Interviewer: The target is a bacterial DUF488 domain-containing protein: MTVRIVRLGSPRTEDEGTRIGTVRRPPRGVPKAEFASGNWYDVWYPNLAPSLETMKLGQAAASPEQWRAFEKQYKSEMSTPETSRTIELLATLSRQSNFSVGCYCEDEAHCHRSILRHLLEQAGADVHP

The starting binder is an antibody Fv, numbered sequentially along each chain: VH: EVQLVQSGAEVKKPGESLKISCKGSGYSLDTSWIGWVRQMPGKGLEWMGIILPSNGIARYSPSFQGQVTISADKSISTAYLQWSSLKASDTAMYYCARENLDHYAFDFWGQGTLVTVSS VL: DIVMTQSPDSLAVSLGERATINCKSSQSLVNIYDGTNDLAWYQQKPGQPPKLLIYWATFRESGVPDRFSGSGSGTDFTLTISSLQAEDVAVYYCQQSVQIPDTFGQGTKVEIK

Co-folded model of the target and the binder:
Amino acid sequence: MTVRIVRLGSPRTEDEGTRIGTVRRPPRGVPKAEFASGNWYDVWYPNLAPSLETMKLGQAAASPEQWRAFEKQYKSEMSTPETSRTIELLATLSRQSNFSVGCYCEDEAHCHRSILRHLLEQAGADVHP
Amino acid sequence: EVQLVQSGAEVKKPGESLKISCKGSGYSLDTSWIGWVRQMPGKGLEWMGIILPSNGIARYSPSFQGQVTISADKSISTAYLQWSSLKASDTAMYYCARENLDHYAFDFWGQGTLVTVSS
Amino acid sequence: DIVMTQSPDSLAVSLGERATINCKSSQSLVNIYDGTNDLAWYQQKPGQPPKLLIYWATFRESGVPDRFSGSGSGTDFTLTISSLQAEDVAVYYCQQSVQIPDTFGQGTKVEIK
């Protein structure tokens, strides 16, 4: 049983389970009835998405230093009682069921889902490679 | 590098059909909206519509609904704008552009395709 | 459809002076999901495609000089060029993307006085 870190909109694996969209907004121009069938997500969970100001840091990051600033700010946002408890819950569930979390960005290495991967690992999640 | 490369300039007569192309590279085309924007000579920008290549969903401005067809072939990362019967009033520059999924603005633009329709 | 109205239609500004372009929408551009304004600004130089300058009304795109800034909310927005440079001569467009179909303003031509 494992949690996968996925790009929203990408094809599903057969054993992926529930896909959780950790994004601020639903996919634009897509009818709600097609979010799941279009492989966007089954559940919208914006509480694990970066804040607007944090997204600005990520969008503007051109150096490793600037990326580390984004990473630090996102980690800070994921340390509140609400976010950290959710991450701990997901980490525990990942050892007993299949599900995925994701965001829209093309490159995981430059998206908050790469940091969310590490936070889940630190919380004891079974994270698919 | 994200790039959008459009097909070359076209000179056509009224009543002829035309299909112009926009080929994307440097990103996953199938999960990004591609938009088409018209600019008539000496005029401003007009949003024509967008397409999501992964499933072929297209959304049109009411002014262009039924006047053009927007389509895509995700296997070759290409979006298309098509007329079945051109009019002289279709003479314009046509741009394709990628919509950013987070902020909805067009962050990358093709070089443009000039379409000239004259008798 | 949301109507976007820019003012002025054209503007002549001396080098190093401030240029101010206004954009007004017929409806609020506030996104219902996160409260941001889905308003973008573009620069178009002659013979070139448009280039994104500002998104979310106030956020500068990567690589855009800091003399460009966006402000405003709701229905009233402003693009400011704090110190006009020769290379800033262009037509500027605002665009809403809160509601499909997206719409552009009619454009504002900026020239050196």

What is the site like?

Designer: It is rich in arginine. Light-chain D34 forms salt bridges with target R24 and R25, light-chain D38 with R25, and heavy-chain E99 and light-chain D102 with target R28. These binders are neither made nor tested; all structures and outcomes are computed.

Interviewer: Round one combines heavy-chain D30G and D102L. D30 grazes target R7, and D102 rests on target M55. True or false: this should outbind the start.

Designer: False, they are predicted to tie, so the start remains the incumbent. G30 has no stable contact, while L102 touches target M55 and Q59, apparently for no net gain.

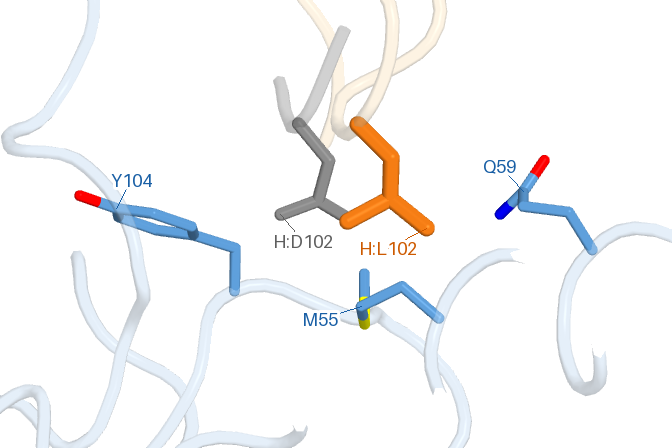
Heavy-chain D102L, old side chain gray and new orange, with target M55, Q59 and Y104 in blue. Each close-up shows one of several predicted models, with close polar atoms joined by dashes; a bond that most other predictions lack is treated as absent in the text.

Interviewer: Next come heavy-chain Y104W and light-chain F59S. The tyrosine lies against target R25 and R28, the phenylalanine against target L52 and K56. Tighter or looser?

Designer: Looser in the prediction, so both are dropped. The tryptophan keeps the arginine contacts, but the serine only skims K56. Lost packing could be responsible, though neither swap is isolated.

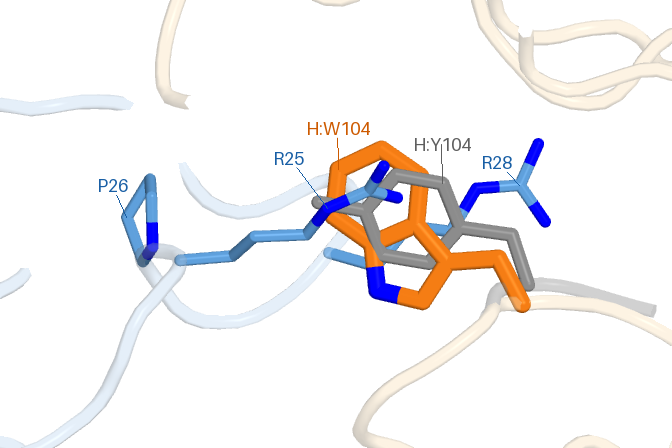
Heavy-chain Y104W with target R25, P26 and R28.

Interviewer: Light-chain T36, in CDR-L1, hydrogen-bonds to target R25 and touches L52. Might T36A bind more poorly?

Designer: No, it is expected to bind better, and becomes the incumbent. Alanine keeps the L52 contact without the hydrogen bond. That bond seems dispensable, but the contacts don't explain the gain.

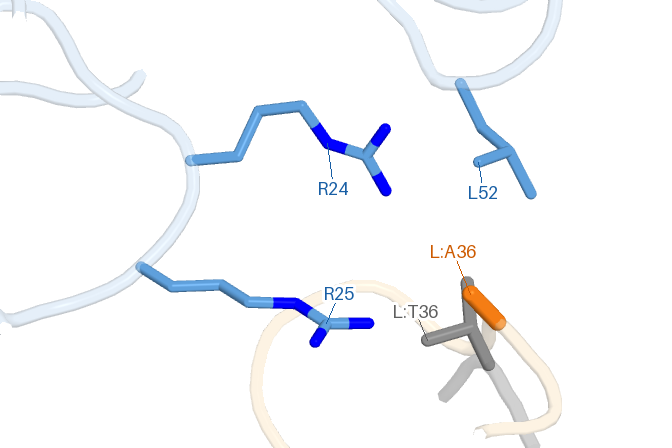
Light-chain T36A with target R24, R25 and L52.

Interviewer: Heavy-chain L101 meets target Y104, and light-chain Y33 meets target P26 and W44. Are L101Y and Y33F together bad news?

Designer: Neither good nor bad, as modelled; the incumbent stays. Y101 adds target C105, and F33 keeps the same partners, suggesting the hydroxyl there matters little.

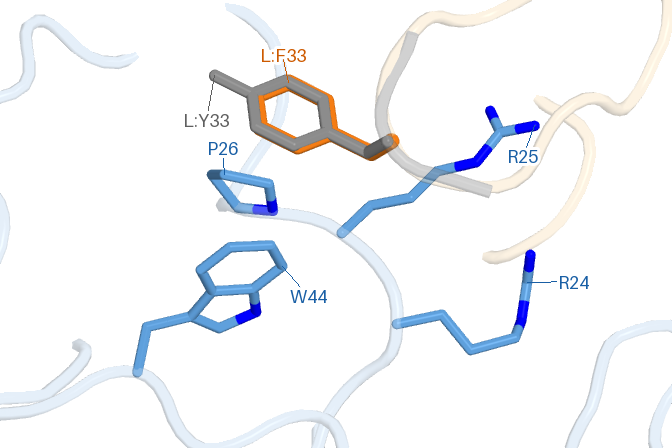
Light-chain Y33F with target R24, R25, P26 and W44.

Interviewer: Light-chain D34 pairs with target R24 and R25. Is D34N likely to harm binding?

Designer: Yes, the predicted harm is large, and the swap is discarded. Asparagine holds no lasting target contact. It is about the same size as aspartate but neutral, so charge is probably what counts.

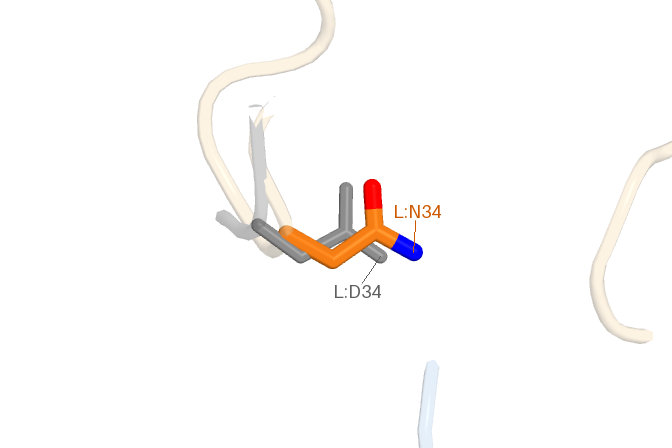
Light-chain D34N, with the old binder overlaid on the new pose.

Interviewer: Round six combines light-chain Y33W and D38S. Y33 sits against target P26 and W44, and D38 bridges to target R25. True or false: this would beat the incumbent.

Designer: False, it is predicted to fall far behind. W33 keeps the packing, while S38 trades the salt bridge for a hydrogen bond. Heavy-chain contacts with target E106 and Q59 also drop out. I suspect the lost charge, but this pair cannot establish that.

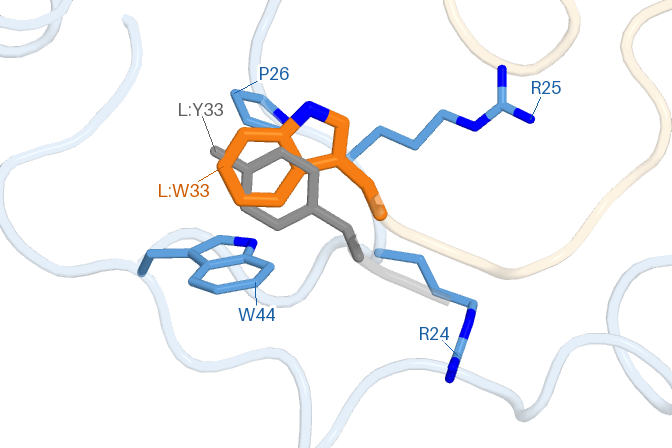
Light-chain Y33W with target R24, R25, P26 and W44.

Interviewer: And light-chain D38S alone, replacing that partner of target R25: tighter or looser?

Designer: Far looser, by prediction, so D38 stays. Serine now hardly reaches R25. This swap suffices for a large loss without the tryptophan, probably because the arginine loses a countercharge.

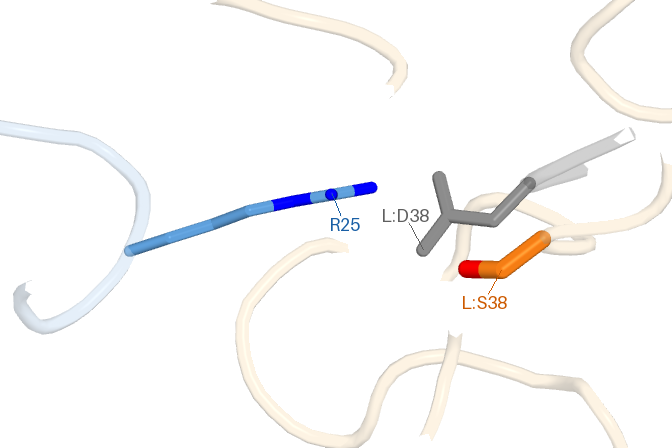
Light-chain D38S with target R25.

Interviewer: Light-chain D34E lengthens the acid that pairs with target R24 and R25. Might it bind more poorly?

Designer: Yes, poorer binding is expected, though less severely than with asparagine. Glutamate keeps the salt bridges, and heavy-chain Y104 gains a hydrogen bond to the target P26 backbone, so the contacts don't explain the loss. Aspartate, which stays, may simply fit the spacing better.

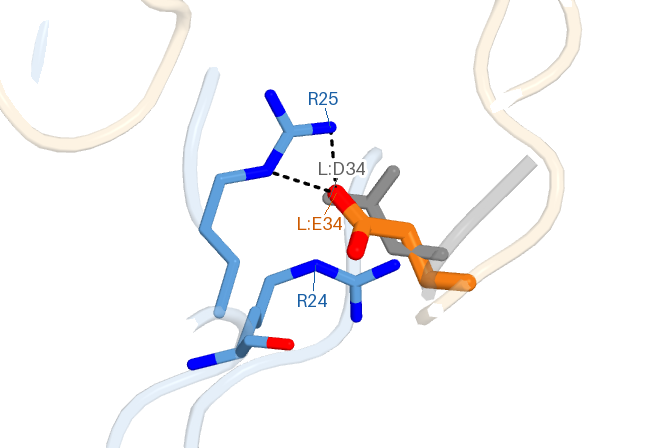
Light-chain D34E with target R24 and R25.

Interviewer: Light-chain Y55, in the framework, leans on target Q59. Is Y55F bad news?

Designer: No, computed binding is about the same, and the incumbent stands. Phenylalanine also meets Q59, so the ring presumably does the work.

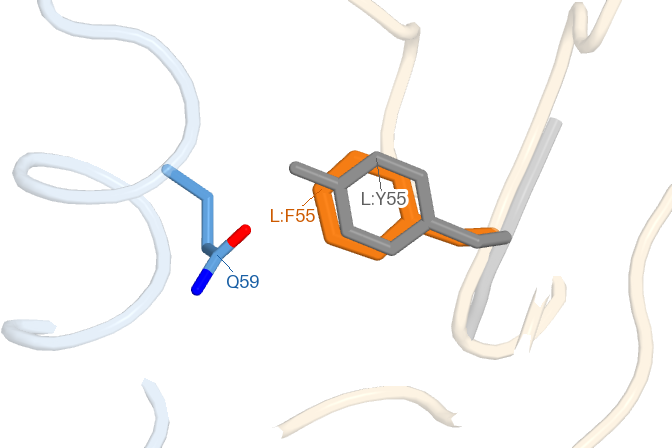
Light-chain Y55F with target Q59.

Interviewer: Now heavy-chain D102E with light-chain T58D. D102, in CDR-H3, touches target M55 and hydrogen-bonds to Q59; T58, in CDR-L2, has no regular partner. Is this likely to be harmful?

Designer: No, it is predicted to help, and becomes the incumbent. E102 keeps M55 and forms a salt bridge with target R24, while D58 pairs with target K56. Better charge matching is plausible, though either swap could supply the gain.

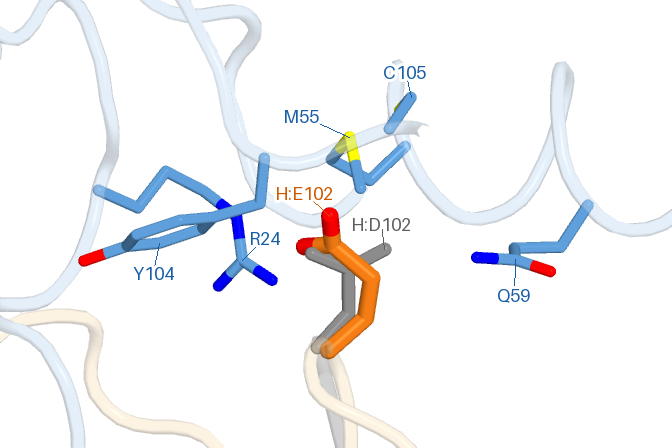
Heavy-chain D102E with target R24, M55, Q59, Y104 and C105.

Interviewer: Round eleven joins heavy-chain S32Y to light-chain F59S. S32 has no stable contact, and F59 now rests on target K56, Q59 and A60. True or false: this would outperform the incumbent.

Designer: True in the prediction, and both carry forward. Y32 only brushes target E106, and S59 only brushes K56. Elsewhere, light-chain D34, Y55 and W56 gain packing on target R24, Q59 and M55 respectively, so the interface may settle better. F59S also appears in a losing pair, and cannot take the credit alone.

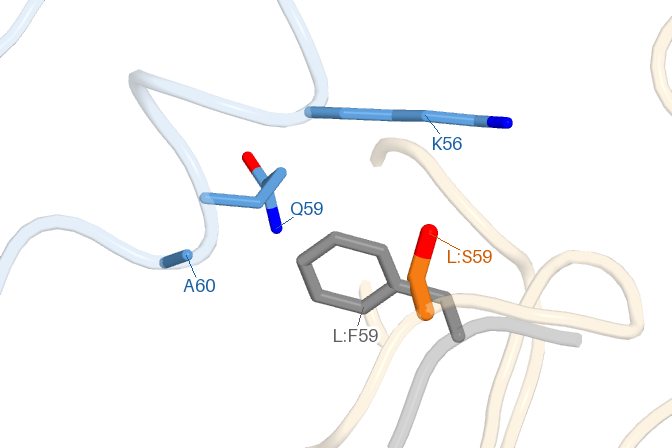
Light-chain F59S with target K56, Q59 and A60.

Interviewer: Heavy-chain L52 contacts target W40, and light-chain Y33 covers target R25, P26 and W44. Might L52W with Y33L bind more poorly?

Designer: Yes, weaker binding is expected, so neither is kept. Both retain their partners, but amid other shifts, heavy-chain T31 loses its hydrogen bond to target R7, and light-chain D34 its packing on R25. The altered shapes may unsettle their neighbours.

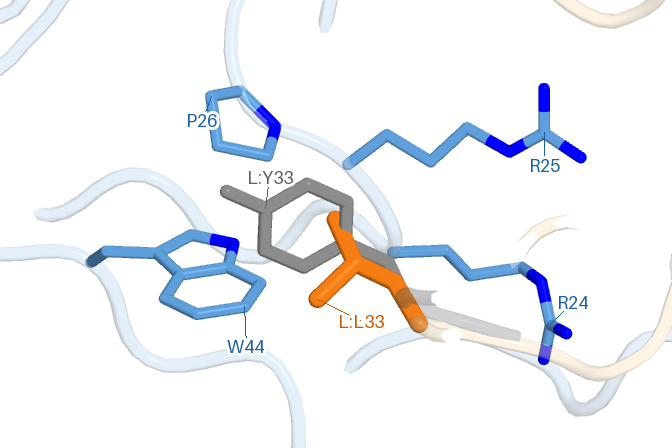
Light-chain Y33L with target R24, R25, P26 and W44.

Interviewer: Heavy-chain S28 hydrogen-bonds to target E106 through side chain and backbone; the light-chain S97 backbone bonds to target R28. Are S28D and S97V bad news?

Designer: Neither good nor bad in the model, so the incumbent holds. The backbone bonds survive, which may explain the tolerance. D28 gains a salt bridge with target R7 but lacks the side-chain bond to E106.

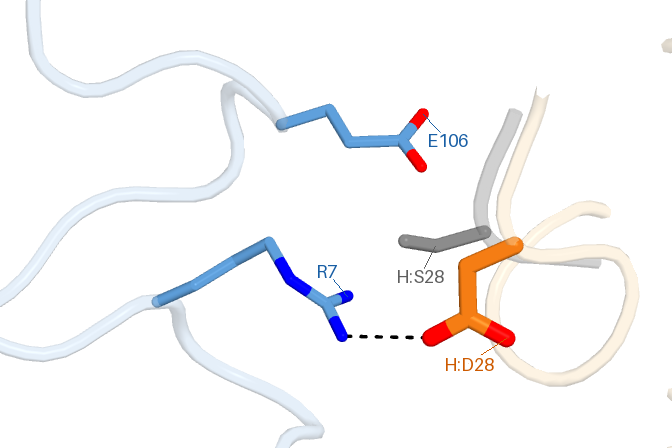
Heavy-chain S28D with target R7 and E106.

Interviewer: Is heavy-chain S28D by itself, at that same contact with target E106, likely to be harmful?

Designer: No, it is predicted to be neutral and isn't adopted. The aspartate again pairs with target R7, but sits near the negative E106. Repulsion and the lost hydrogen bond may cancel the attraction.

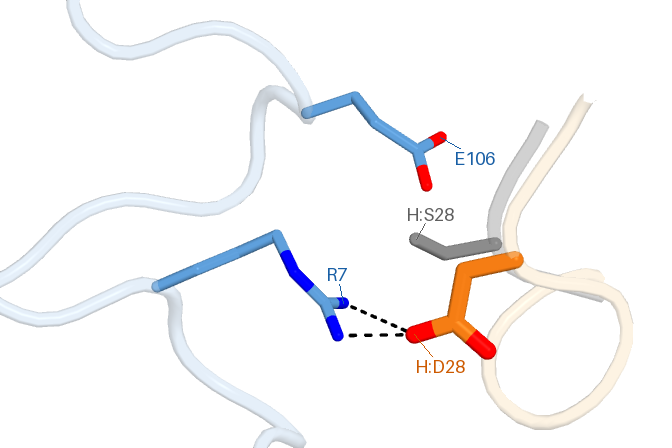
Heavy-chain S28D beside target R7 and E106.

Interviewer: Light-chain D38 bridges to target R25, and light-chain S59 skims target K56. With D38I and S59K, is binding tighter or looser?

Designer: Far looser, as computed, and both are rejected. Isoleucine scarcely meets R25, and lysine just grazes target L52. The missing salt bridge is the likely cause, as with D38S, though lysine may contribute.

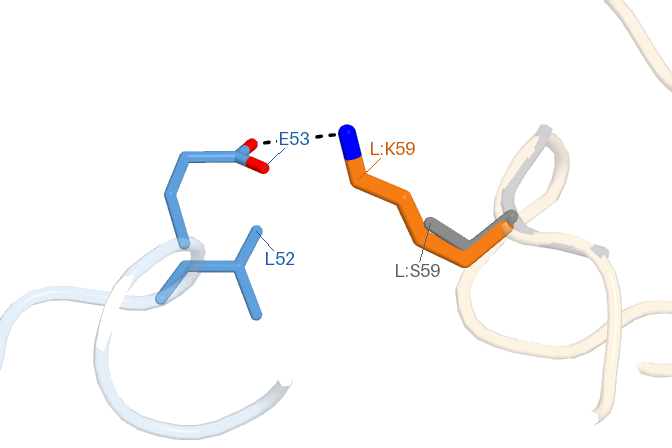
Light-chain S59K with target L52 and E53, the old binder overlaid on the new pose.

Interviewer: Which design comes out best?

Designer: The one carrying heavy-chain S32Y and D102E with light-chain T36A, T58D and F59S: VH: EVQLVQSGAEVKKPGESLKISCKGSGYSLDTYWIGWVRQMPGKGLEWMGIILPSNGIARYSPSFQGQVTISADKSISTAYLQWSSLKASDTAMYYCARENLEHYAFDFWGQGTLVTVSS VL: DIVMTQSPDSLAVSLGERATINCKSSQSLVNIYDGANDLAWYQQKPGQPPKLLIYWADSRESGVPDRFSGSGSGTDFTLTISSLQAEDVAVYYCQQSVQIPDTFGQGTKVEIK

It is predicted to bind far better than the start, with a confidently modelled interface. Light-chain D58 still pairs with target K56, but heavy-chain E102 now lies against target M55 and Q59 without its bridge to R24.

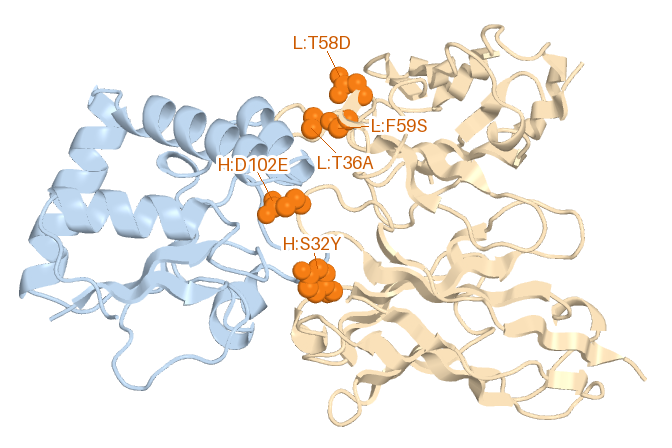
The whole final complex, target pale blue and binder pale orange, with side chains that differ from the start as orange spheres.

Interviewer: So what does this target want?

Designer: Above all, the predictions favor aspartates at light-chain 34 and 38, facing target R24 and R25. Heavy-chain E99 and light-chain D102 likewise pair with target R28, though no swap probes them. Around these charges, rings provide packing: heavy-chain W33 and Y104, and light-chain Y33, Y55 and W56.

The predictions also favor alanine at light-chain 36, and two pairs whose members aren't separated: heavy-chain E102 with light-chain D58, and heavy-chain Y32 with light-chain S59. An extra salt bridge beside a like charge need not help. Avoid lengthening light-chain D34, and especially avoid removing the negative charge at light-chain 34 or 38.